User: An exposed arginine, set on a helix of this ferredoxin with a leucine one turn further along, is the feature I notice first. Ferredoxins are small iron-sulfur proteins that carry electrons, and this one comes from Chlorobiales. Here are the two chains.
Target, ferredoxin: MRFSHHLFTCTNTATCAQYGSEEIQQYLKARLKELKLHREIRANKSGCLDACGFSPVTVIYPEGIWYRITTVEEAEEILRQHILGGKPVERLMVRDLNPHYNFSKEHTTSASGS
Starting binder, a nanobody: QVQLVESGGGLVQPRGSLRLSCAASGFTDKILLFSWYRQAPGKEREMVSTIYYRLGHLNYSDSVKGRFTISRDNAKNTVYLHMNSLKPEDTAVYYCNALDLDTDPWGQGTQVTVSS

Predicted complex (target, then binder):
Amino acid sequence: MRFSHHLFTCTNTATCAQYGSEEIQQYLKARLKELKLHREIRANKSGCLDACGFSPVTVIYPEGIWYRITTVEEAEEILRQHILGGKPVERLMVRDLNPHYNFSKEHTTSASGS
Amino acid sequence: QVQLVESGGGLVQPRGSLRLSCAASGFTDKILLFSWYRQAPGKEREMVSTIYYRLGHLNYSDSVKGRFTISRDNAKNTVYLHMNSLKPEDTAVYYCNALDLDTDPWGQGTQVTVSS
């Protein structure tokens, strides 16, 4: 692959842009440049990704992981944990857009471990 | 918290060599990358080199490519900057920086002076 990761943030004006997706894409692009990763990791704006009900949406390849990112803090968390750390941020994933992902258990079984 | 301590700075002649060390302590299992930065008097701090733990590649600023090498020793939680063919414009305070899941710790800096 040309990039180790490729991020596509929908900035379609009719859907995703009204939820601040352009700010999210601009944050990711700037942060990758600060970290000197902008030649190996690409953060693009995109048109419609056929995910209008889940706006604002970002998908990350090669894993094909779909996120709803609404704040720069969430974007930074994904950058650190998923992109740099290799572990998707499951709570930010849009479950309907990740049908083949093997999610860990939603609830901790704290009482059963005593 | 991750704590970083640089060492190895000093005075060196042009075309000389130095090795800087950055020793990390604390919760080091969450570290995602290490960077060396430098700041010359009257200039903005600039990235010199970065090592990315999971991505497995290295990055260098254009001004140091071919002269500086970043490496790591995971057993010692230490990152090195091997500086060769030093020039007076390499004179700066060199800082170690790490990125972990939650924080961006910095070292205190070590002075490198290349005589003119």
């Amino acid at each position: 692959m040309r990039f180790s990761h490729h991020l596509f943030t929908c900035t379609n004006t009719a859907t995703c842009a009204q939820y601040g997706s352009e700010e999210i894409q601009q944050y990711l692009k700037a942060r990758l440049k600060e970290l000197k990763l902008h030649r190996e990791i690409r953060a693009n704006k995109s048109g419609c990704l056929d995910a209008c009900g889940f706006s604002p949406v970002t998908v990350i390849y090669p894993e094909g992981i779909w996120y709803r990112i609404t704040t720069v803090e969430e974007a930074e968390e994904i950058l650190r944990q998923h992109i740099l750390g290799g572990k998707p941020v499951e709570r930010l994933m849009v479950r309907d857009l990740n049908p083949h992902y093997n999610f860990s258990k939603e609830h901790t079984t704290s009482a059963s471990g005593s | 918290q991750v704590q970083l301590v640089e060492s190895g700075g000093g005075l060196v002649q042009p075309r000389g060599s130095l090795r800087l060390s950055c020793a990390a302590s604390g919760f080091t299992d969450k570290i995602l990358l290490f960077s060396w930065y430098r700041q010359a008097p009257g200039k903005e701090r600039e990235m010199v080199s970065t090592i990315y733990y999971r991505l497995g590649h290295l990055n260098y600023s254009d001004s140091v490519k071919g002269r500086f090498t970043i490496s790591r020793d995971n057993a010692k939680n230490t990152v090195y900057l091997h500086m060769n063919s030093l020039k007076p414009e390499d004179t700066a305070v060199y800082y170690c920086n790490a990125l972990d899941l939650d924080t961006d710790p910095w070292g205190q800096g070590t002075q490198v002076t290349v005589s003119s």
How does the binder sit on that arginine?

Reply: The arginine is the target's Arg80, and the binder's CDR3 surrounds it. Asp104 forms a salt bridge with it and with the target's Arg31, the backbones of Asp100 and Thr103 hydrogen-bond to it, and Leu99 rests against it. CDR1 adds Leu32, which touches Arg80 and the target's Leu84. CDR2 covers the loop from Leu35 to Glu40, mostly through Tyr52, Leu55 and Asn59. Numbering is sequential along each chain. Every structure and every outcome we discuss is a model's prediction, not a laboratory measurement.

User: Take the starting design as the baseline. The first variant carries L55N and D102P. Leu55, in CDR2, lies against the target's Leu37, while Asp102, in CDR3, only grazes Arg80. What happens?

Reply: This variant is predicted to bind far more weakly, so the baseline stays. The model finds no reliable placement for it, which leaves no new contacts to read. One plausible reason is that asparagine is polar and suits the greasy Leu37 less well than leucine does, but the proline arrives at the same time and could be equally responsible.

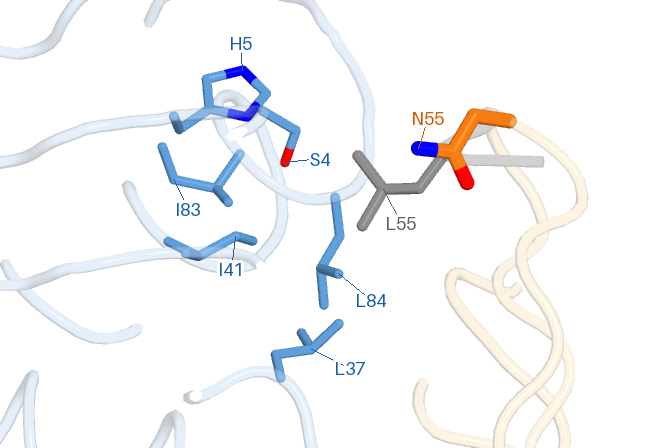
L55N, with the old side chain gray, the new one orange and target residues including Leu37 and Leu84 blue, laid onto the earlier design's pose. Dashes in these pictures mark polar contacts in a single prediction; a bond that most other predictions lack is treated as absent in the text.

User: Next, Y52K with N59E, both in CDR2. Tyr52's side chain hydrogen-bonds to the backbone of the target's Leu35 and Lys36 and rests on Leu37. Asn59's side chain also bonds to the backbone of Lys36.

Reply: The variant comes out behind in the prediction, and the baseline is unchanged. Lys52 still touches Leu37 and gains a salt bridge with the target's Glu40, while Glu59 pairs with the target's Arg39. Both replacements therefore find an opposite charge, but the hydrogen bonds to the loop's backbone are gone. The likely reading is that the new charge pairs don't repay that loss.

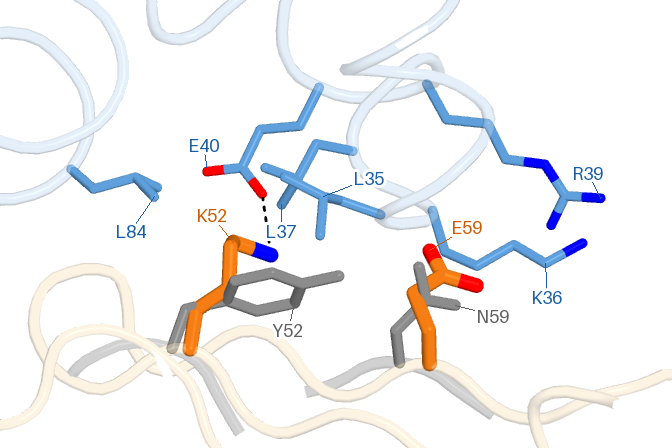
Y52K and N59E beside the target's Leu35, Lys36, Leu37, Arg39 and Glu40.

User: What about L32Y together with Y52L? Leu32, in CDR1, touches Arg80 and Leu84 on the target, and Tyr52 has the contacts you just described.

Reply: Predicted affinity falls a long way, so neither replacement is kept. Tyr32 actually reaches more of the target: Arg80, Gln81, Leu84 and Gly85. Leu52, however, touches only Leu84. Leucine's side chain can't hydrogen-bond, so losing the links to Leu35 and Lys36 probably matters, although the pair doesn't prove which replacement does the harm.

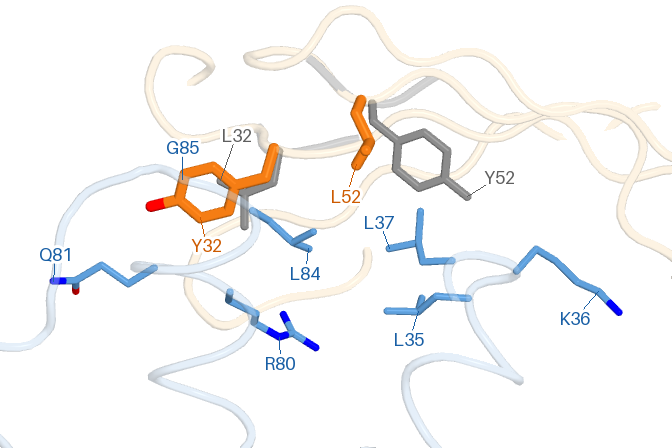
L32Y and Y52L near the target's Leu35, Lys36, Leu37, Arg80 and Leu84.

User: Then two CDR3 replacements, L99P and D102R. Leu99 sits against the target's Leu35 and Arg80, and Asp102 makes its slight contact with Arg80.

Reply: This is a much poorer predicted binder than the baseline, which stays in place. Again the model settles on no dependable pose. Arg102 would bring positive charge towards the target's Arg80, so repulsion is a reasonable suspicion. Proline at 99 is an equally open one.

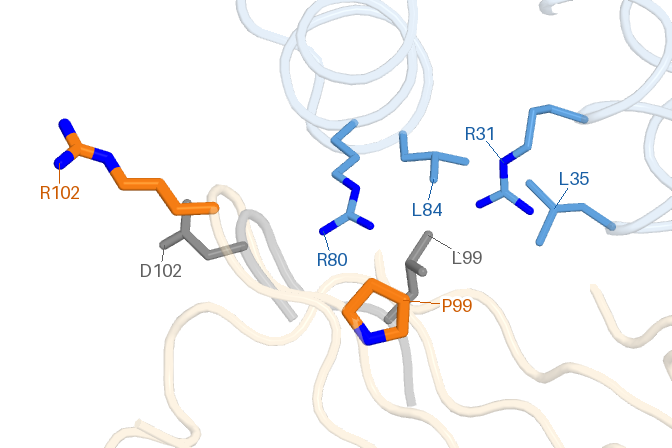
L99P and D102R, with the target's Arg31, Leu35, Arg80 and Leu84.

User: The next variant has R54N in CDR2 and D100M in CDR3. Arg54 lies along the target's Leu84, Gly85 and Gly86. Asp100 hydrogen-bonds to Arg80 through its backbone.

Reply: It is predicted to bind more tightly, and both replacements join the baseline. Asn54 now touches only Gly85, and Met100 keeps the backbone hydrogen bond to Arg80. Elsewhere, Thr103 loses its backbone bond to Arg80, and Asp104 lets go of Arg31 while holding Arg80. That is a shorter list of contacts than before, so the contacts don't explain the gain.

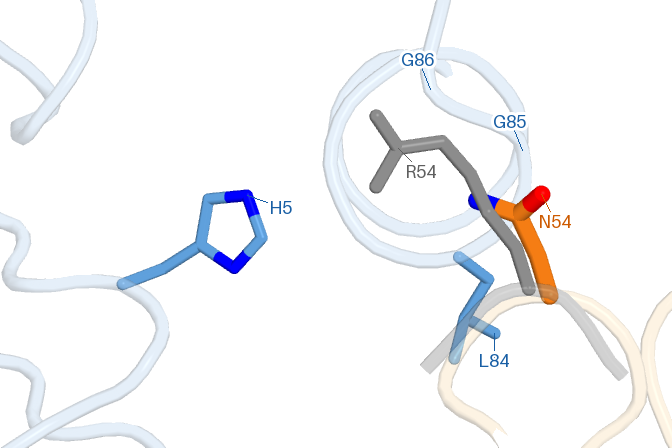
R54N next to the target's His5, Leu84, Gly85 and Gly86.

User: On that new baseline, try L101F with D102P. Leu101, in CDR3, rests on the target's Gln81, and Asp102 still only brushes Arg80.

Reply: The prediction puts it far behind, and the baseline holds. No trustworthy placement emerges, so the fate of Phe101 at Gln81 can't be read. Proline is rigid and may not suit the shape of this loop. It has now appeared at 102 with two different partners, both times with a large predicted loss, but never alone.

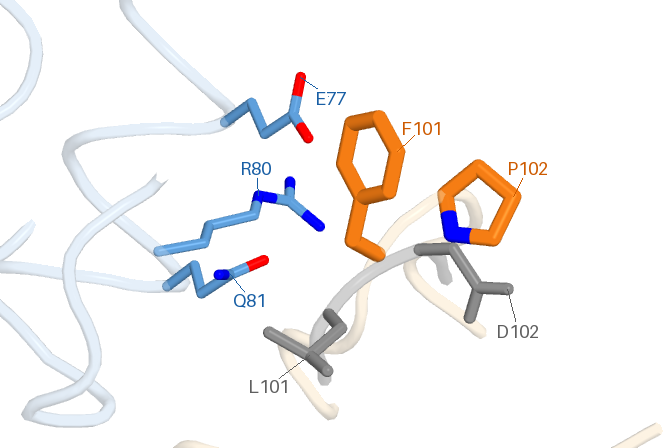
L101F and D102P, with the target's Glu77, Arg80 and Gln81.

User: Now Y52F and D104S. Tyr52 holds the backbone of Leu35 and Lys36 and touches Leu37. Asp104 has its salt bridge with Arg80.

Reply: Predicted affinity falls, and neither change is carried forward. Phe52 touches the target's Leu37 and Leu84 but makes no hydrogen bond. Ser104 has only a faint contact with Arg80, though Thr103's backbone bond to that arginine returns. Phenylalanine lacks tyrosine's hydroxyl and serine lacks aspartate's charge, so either loss, or both, could account for the drop.

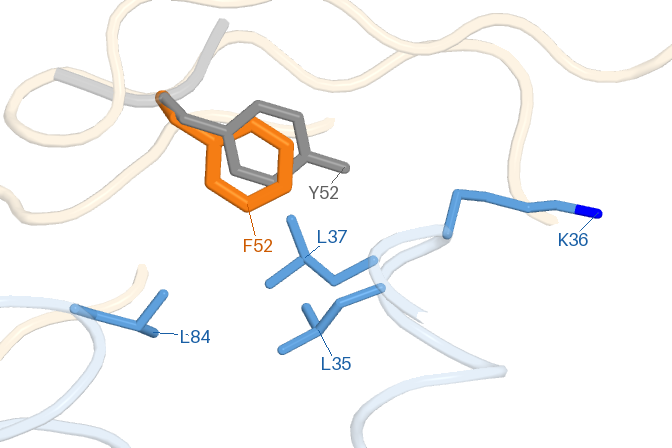
Y52F near the target's Leu35, Lys36, Leu37 and Leu84.

User: Does L32Y behave differently when paired with L101F? Leu32 touches Arg80 and Leu84, and Leu101 rests on Gln81.

Reply: The pair is predicted to bind more weakly, so the baseline remains. Tyr32 again spreads over Arg80, Gln81, Leu84 and Gly85, while Phe101 makes only loose contact with the target's Glu77, Arg80 and Gln81. The wider reach of Tyr32 doesn't translate into a better prediction. Phenylalanine may be too bulky to settle where leucine did, but the contacts leave the cause uncertain.

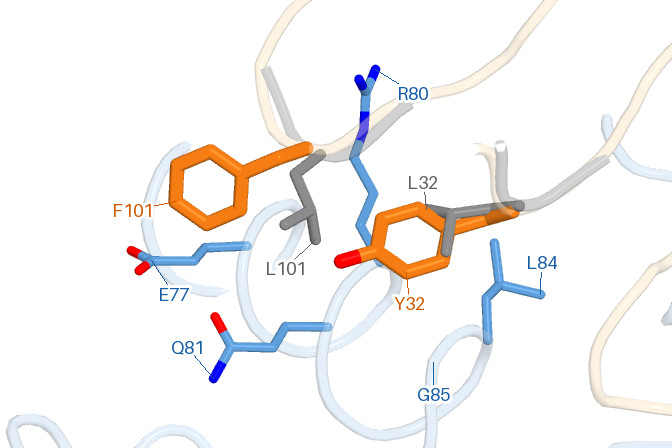
L32Y and L101F around the target's Glu77, Arg80, Gln81, Leu84 and Gly85.

User: Another variant has N54R, which restores the starting residue, and L99R. In the current baseline, Asn54 touches Gly85 and Leu99 sits against Arg80.

Reply: It is predicted to bind far more weakly, and the baseline keeps Asn54 and Leu99. The model gives no firm pose. Arginine at 54 was accommodated in the starting design, so suspicion leans towards Arg99, which would set positive charge against the target's Arg80. The pairing keeps that an inference.

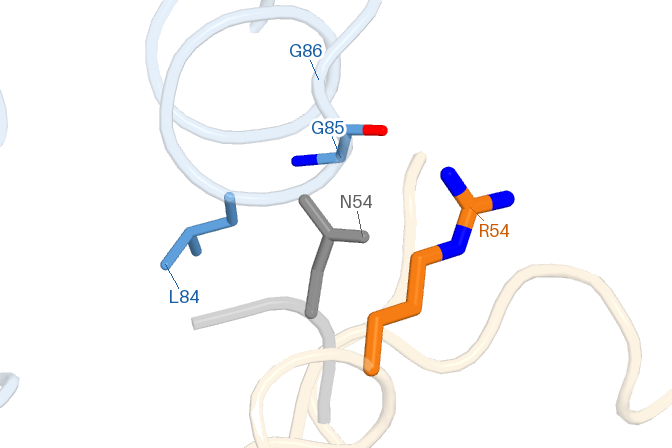
N54R laid onto the earlier design's pose, with the target's Leu84, Gly85 and Gly86.

User: Consider H57I with L99M. His57, in CDR2, has a slight contact with the target's Glu40, and Leu99 touches Arg80.

Reply: This variant comes out ahead in the prediction, and both replacements enter the baseline beside Asn54 and Met100. Ile57 rests more firmly on Glu40, and Met99 touches both Leu35 and Arg80. Tyr52 gives up its bond to the backbone of Lys36 but keeps the one to Leu35. Methionine is long, flexible and nonpolar, which may help it span two neighbours, though Ile57 could share the credit.

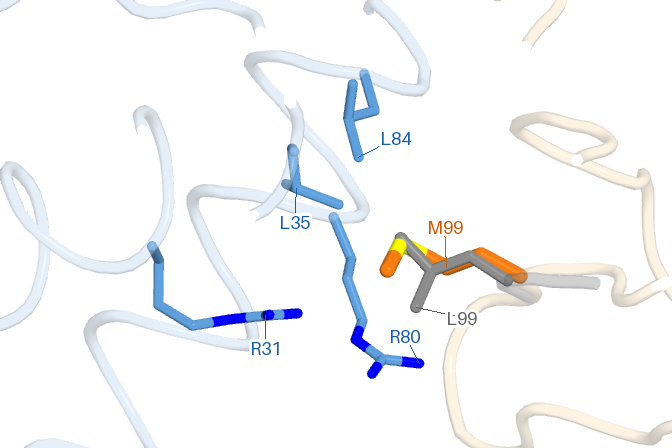
L99M with the target's Arg31, Leu35, Arg80 and Leu84.

User: What do F34W and D102Y do to this baseline? Phe34, in CDR1, has no lasting contact with the target, and Asp102 just meets Arg80.

Reply: The result is a poorer predicted binder, so the baseline stands. Trp34 still doesn't reach the target, and Tyr102 touches Arg80 as lightly as aspartate did. Asn54's side chain gains hydrogen bonds to the backbone of Leu84 and Gly85, but Leu55 comes away from Leu37. Tryptophan's extra bulk may disturb the binder from within, though the contacts can't confirm it.

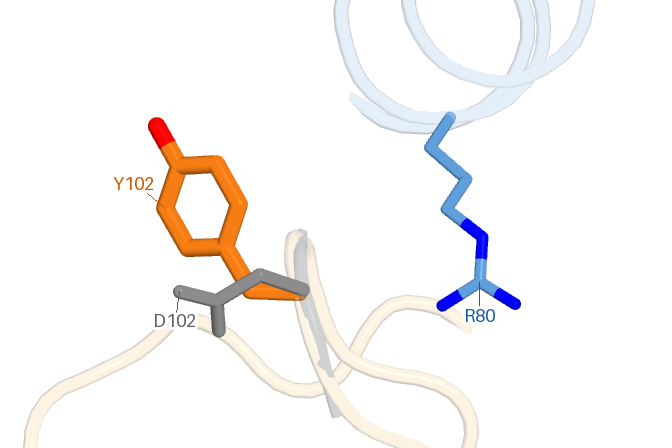
D102Y beside the target's Arg80.

User: Put D102Y with D104E instead. Asp102 has that light contact with Arg80, and Asp104 its salt bridge.

Reply: Predicted affinity stays about level, and the baseline isn't changed. Tyr102 remains a marginal contact. Glu104 keeps the salt bridge and also rests on Arg80, but it comes close to the target's Glu76, a like charge. Keeping the negative charge at 104 probably matters more than the exact length of the side chain.

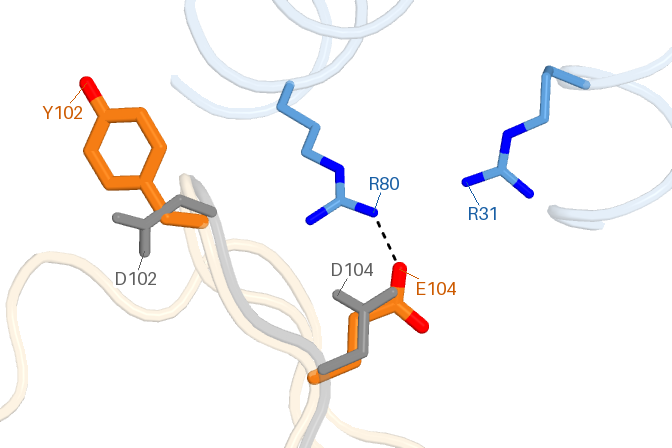
D104E and D102Y with the target's Arg31 and Arg80.

User: And D104E alongside L33A? Leu33, in CDR1, rests on the target's Leu84.

Reply: There is no clear predicted difference from the baseline, which is retained. Ala33 has no steady contact with the target, and Glu104 holds its salt bridge with Arg80. Around them, Tyr52 also touches Leu84, Ile57 meets Leu37 and Asn59's side chain bonds to the backbone of Leu35, while Met99 leaves Leu35. Those gains may offset what the small alanine gives up.

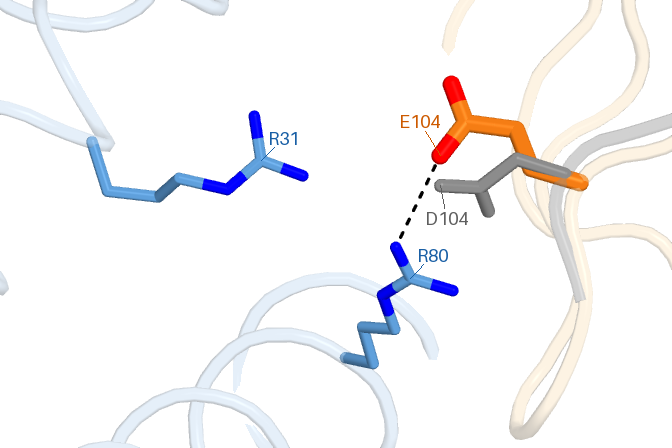
D104E with the target's Arg31 and Arg80.

User: Now two CDR1 positions, D29L and F34W. Neither Asp29 nor Phe34 has a steady contact with the target.

Reply: The variant comes out behind in the prediction, and the baseline stays. Leu29 and Trp34 don't touch the target steadily either, so the contacts offer no explanation. An indirect effect of tryptophan's size on the binder itself is possible, no more than that.

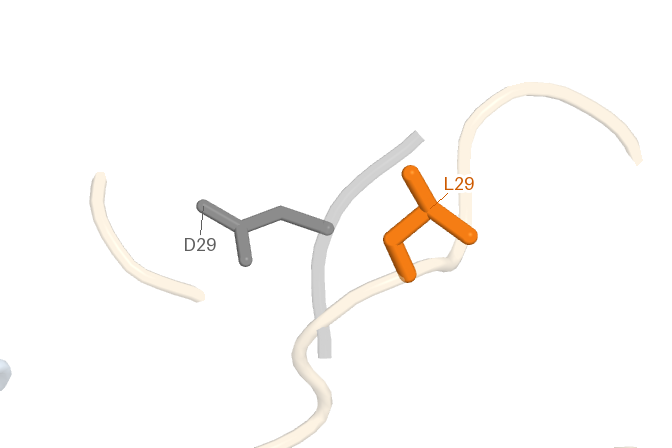
D29L, with no target residue close enough to be drawn.

User: Next, N59S with M99L. Asn59's side chain bonds to the backbone of Lys36, and Met99 touches Leu35 and Arg80.

Reply: Predicted affinity drops sharply, so Asn59 and Met99 remain. Ser59 keeps the bond to Lys36 and rests on that residue too. Leu99 holds Arg80 but loses Leu35. Tyr52's bond moves from the backbone of Leu35 to that of Leu84, and Leu55 leaves Leu37. Leucine's shorter reach may contribute, but earlier baselines carried Leu99, and these contacts don't fully explain so large a fall.

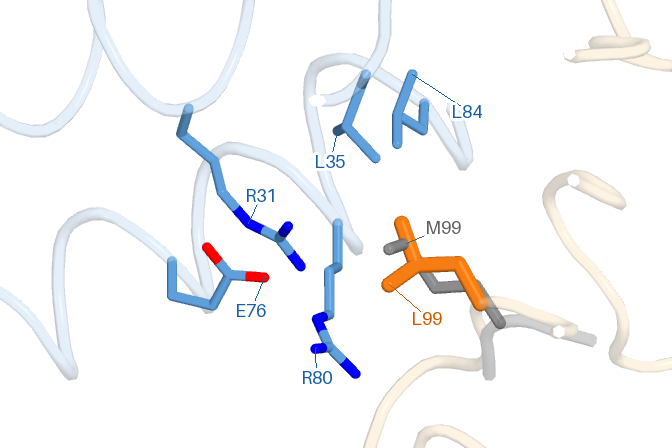
M99L among the target's Arg31, Leu35, Glu76, Arg80 and Leu84.

User: How about D29L with T103I? Asp29 is clear of the target, and Thr103 makes a slight contact with Arg80.

Reply: The prediction is essentially unchanged, and neither replacement is adopted. Leu29 still has no steady contact, and Ile103 touches Arg80 as slightly as threonine did. With so little at stake on the target's surface, a flat result is unsurprising. It also suggests that Trp34, rather than Leu29, weighed on the earlier variant that joined them.

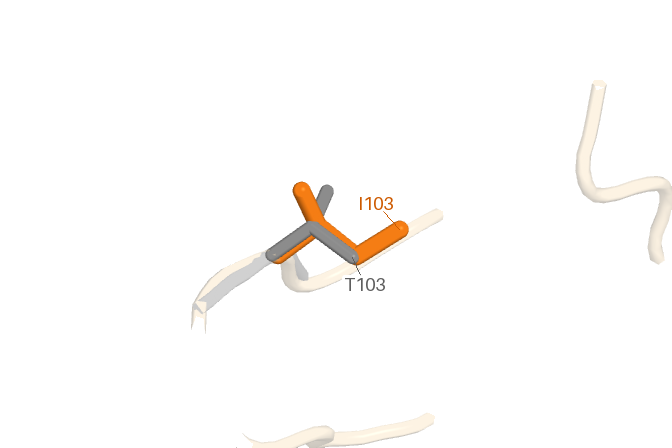
T103I, with no target residue close enough to be drawn.

User: Then L33A with M100D, which restores the starting aspartate. Leu33 rests on Leu84, and Met100 bonds to Arg80 through its backbone.

Reply: The variant is predicted to bind about as tightly as the baseline, which stays. Ala33 loses its target contact, while Asp100 keeps the backbone bond. Tyr52 adds Leu84, Ile57 adds Leu37 and Thr103's backbone bonds to Arg80, but Leu101 moves off Arg80. A bond made by the backbone can survive a change of side chain, which may be why position 100 is forgiving.

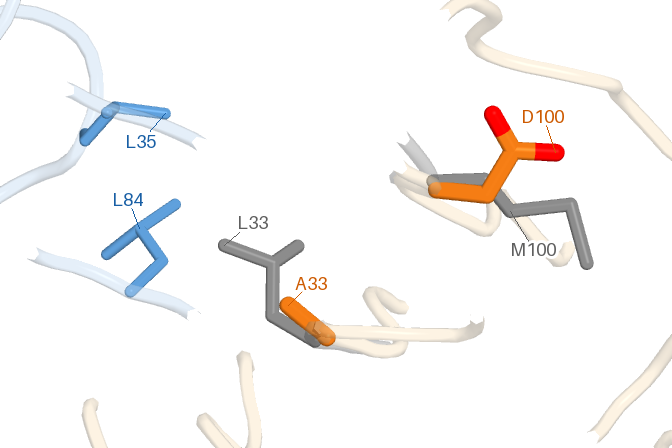
M100D and L33A, with the target's Leu35 and Leu84.

User: And L32F with D104G? Leu32 touches Arg80 and Leu84, and Asp104 has its salt bridge with Arg80.

Reply: It is a far poorer predicted binder, and the baseline is kept. The model offers no placement worth reading. Glycine has no side chain to carry a charge, so it can't form the salt bridge, a likely part of the loss. Phe32's share is unknown.

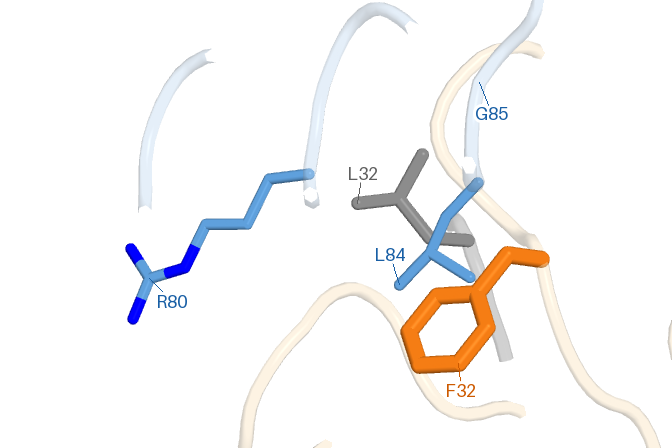
L32F with the target's Arg80, Leu84 and Gly85.

User: Which design does that leave as the best, and what does this target want from a binder?

Reply: The best is the baseline carrying R54N, D100M, H57I and L99M, and it is predicted to bind far more tightly than the starting design.
Final binder: QVQLVESGGGLVQPRGSLRLSCAASGFTDKILLFSWYRQAPGKEREMVSTIYYNLGILNYSDSVKGRFTISRDNAKNTVYLHMNSLKPEDTAVYYCNAMMLDTDPWGQGTQVTVSS

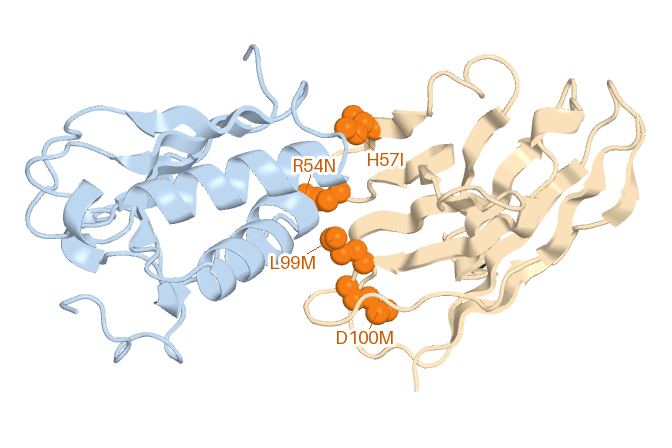
The whole final complex, target pale blue and binder pale orange, with the side chains that differ from the start as orange spheres.

The predictions favor three groups of contacts. Around the target's Arg80, they favor a negative charge at 104: aspartate and glutamate both hold the salt bridge, while the variants with serine or glycine there fare worse, each with a partner change. Position 99 favors a flexible, nonpolar side chain, with methionine the best seen. Proline and arginine there accompany large losses.

On the loop from Leu35 to Glu40, tyrosine at 52 looks valuable because it combines hydrogen bonding with nonpolar contact. Lysine, leucine and phenylalanine all appear in weaker variants. Asparagine at 59 and leucine at 55 are the safer choices, and isoleucine at 57 belongs to an improved pair.

Near Leu84 and Gly85, leucine at 32 is favored over tyrosine or phenylalanine, though neither was tried alone. Asparagine at 54 also came in with an improved pair. Positions 33 and 100 look more tolerant.

Among things to avoid, proline at 102 is the most suspect, along with added positive charge facing Arg80 and tryptophan at 34. Since the replacements came in pairs, these are leanings rather than rules, and whether any of these designs really binds is unknown.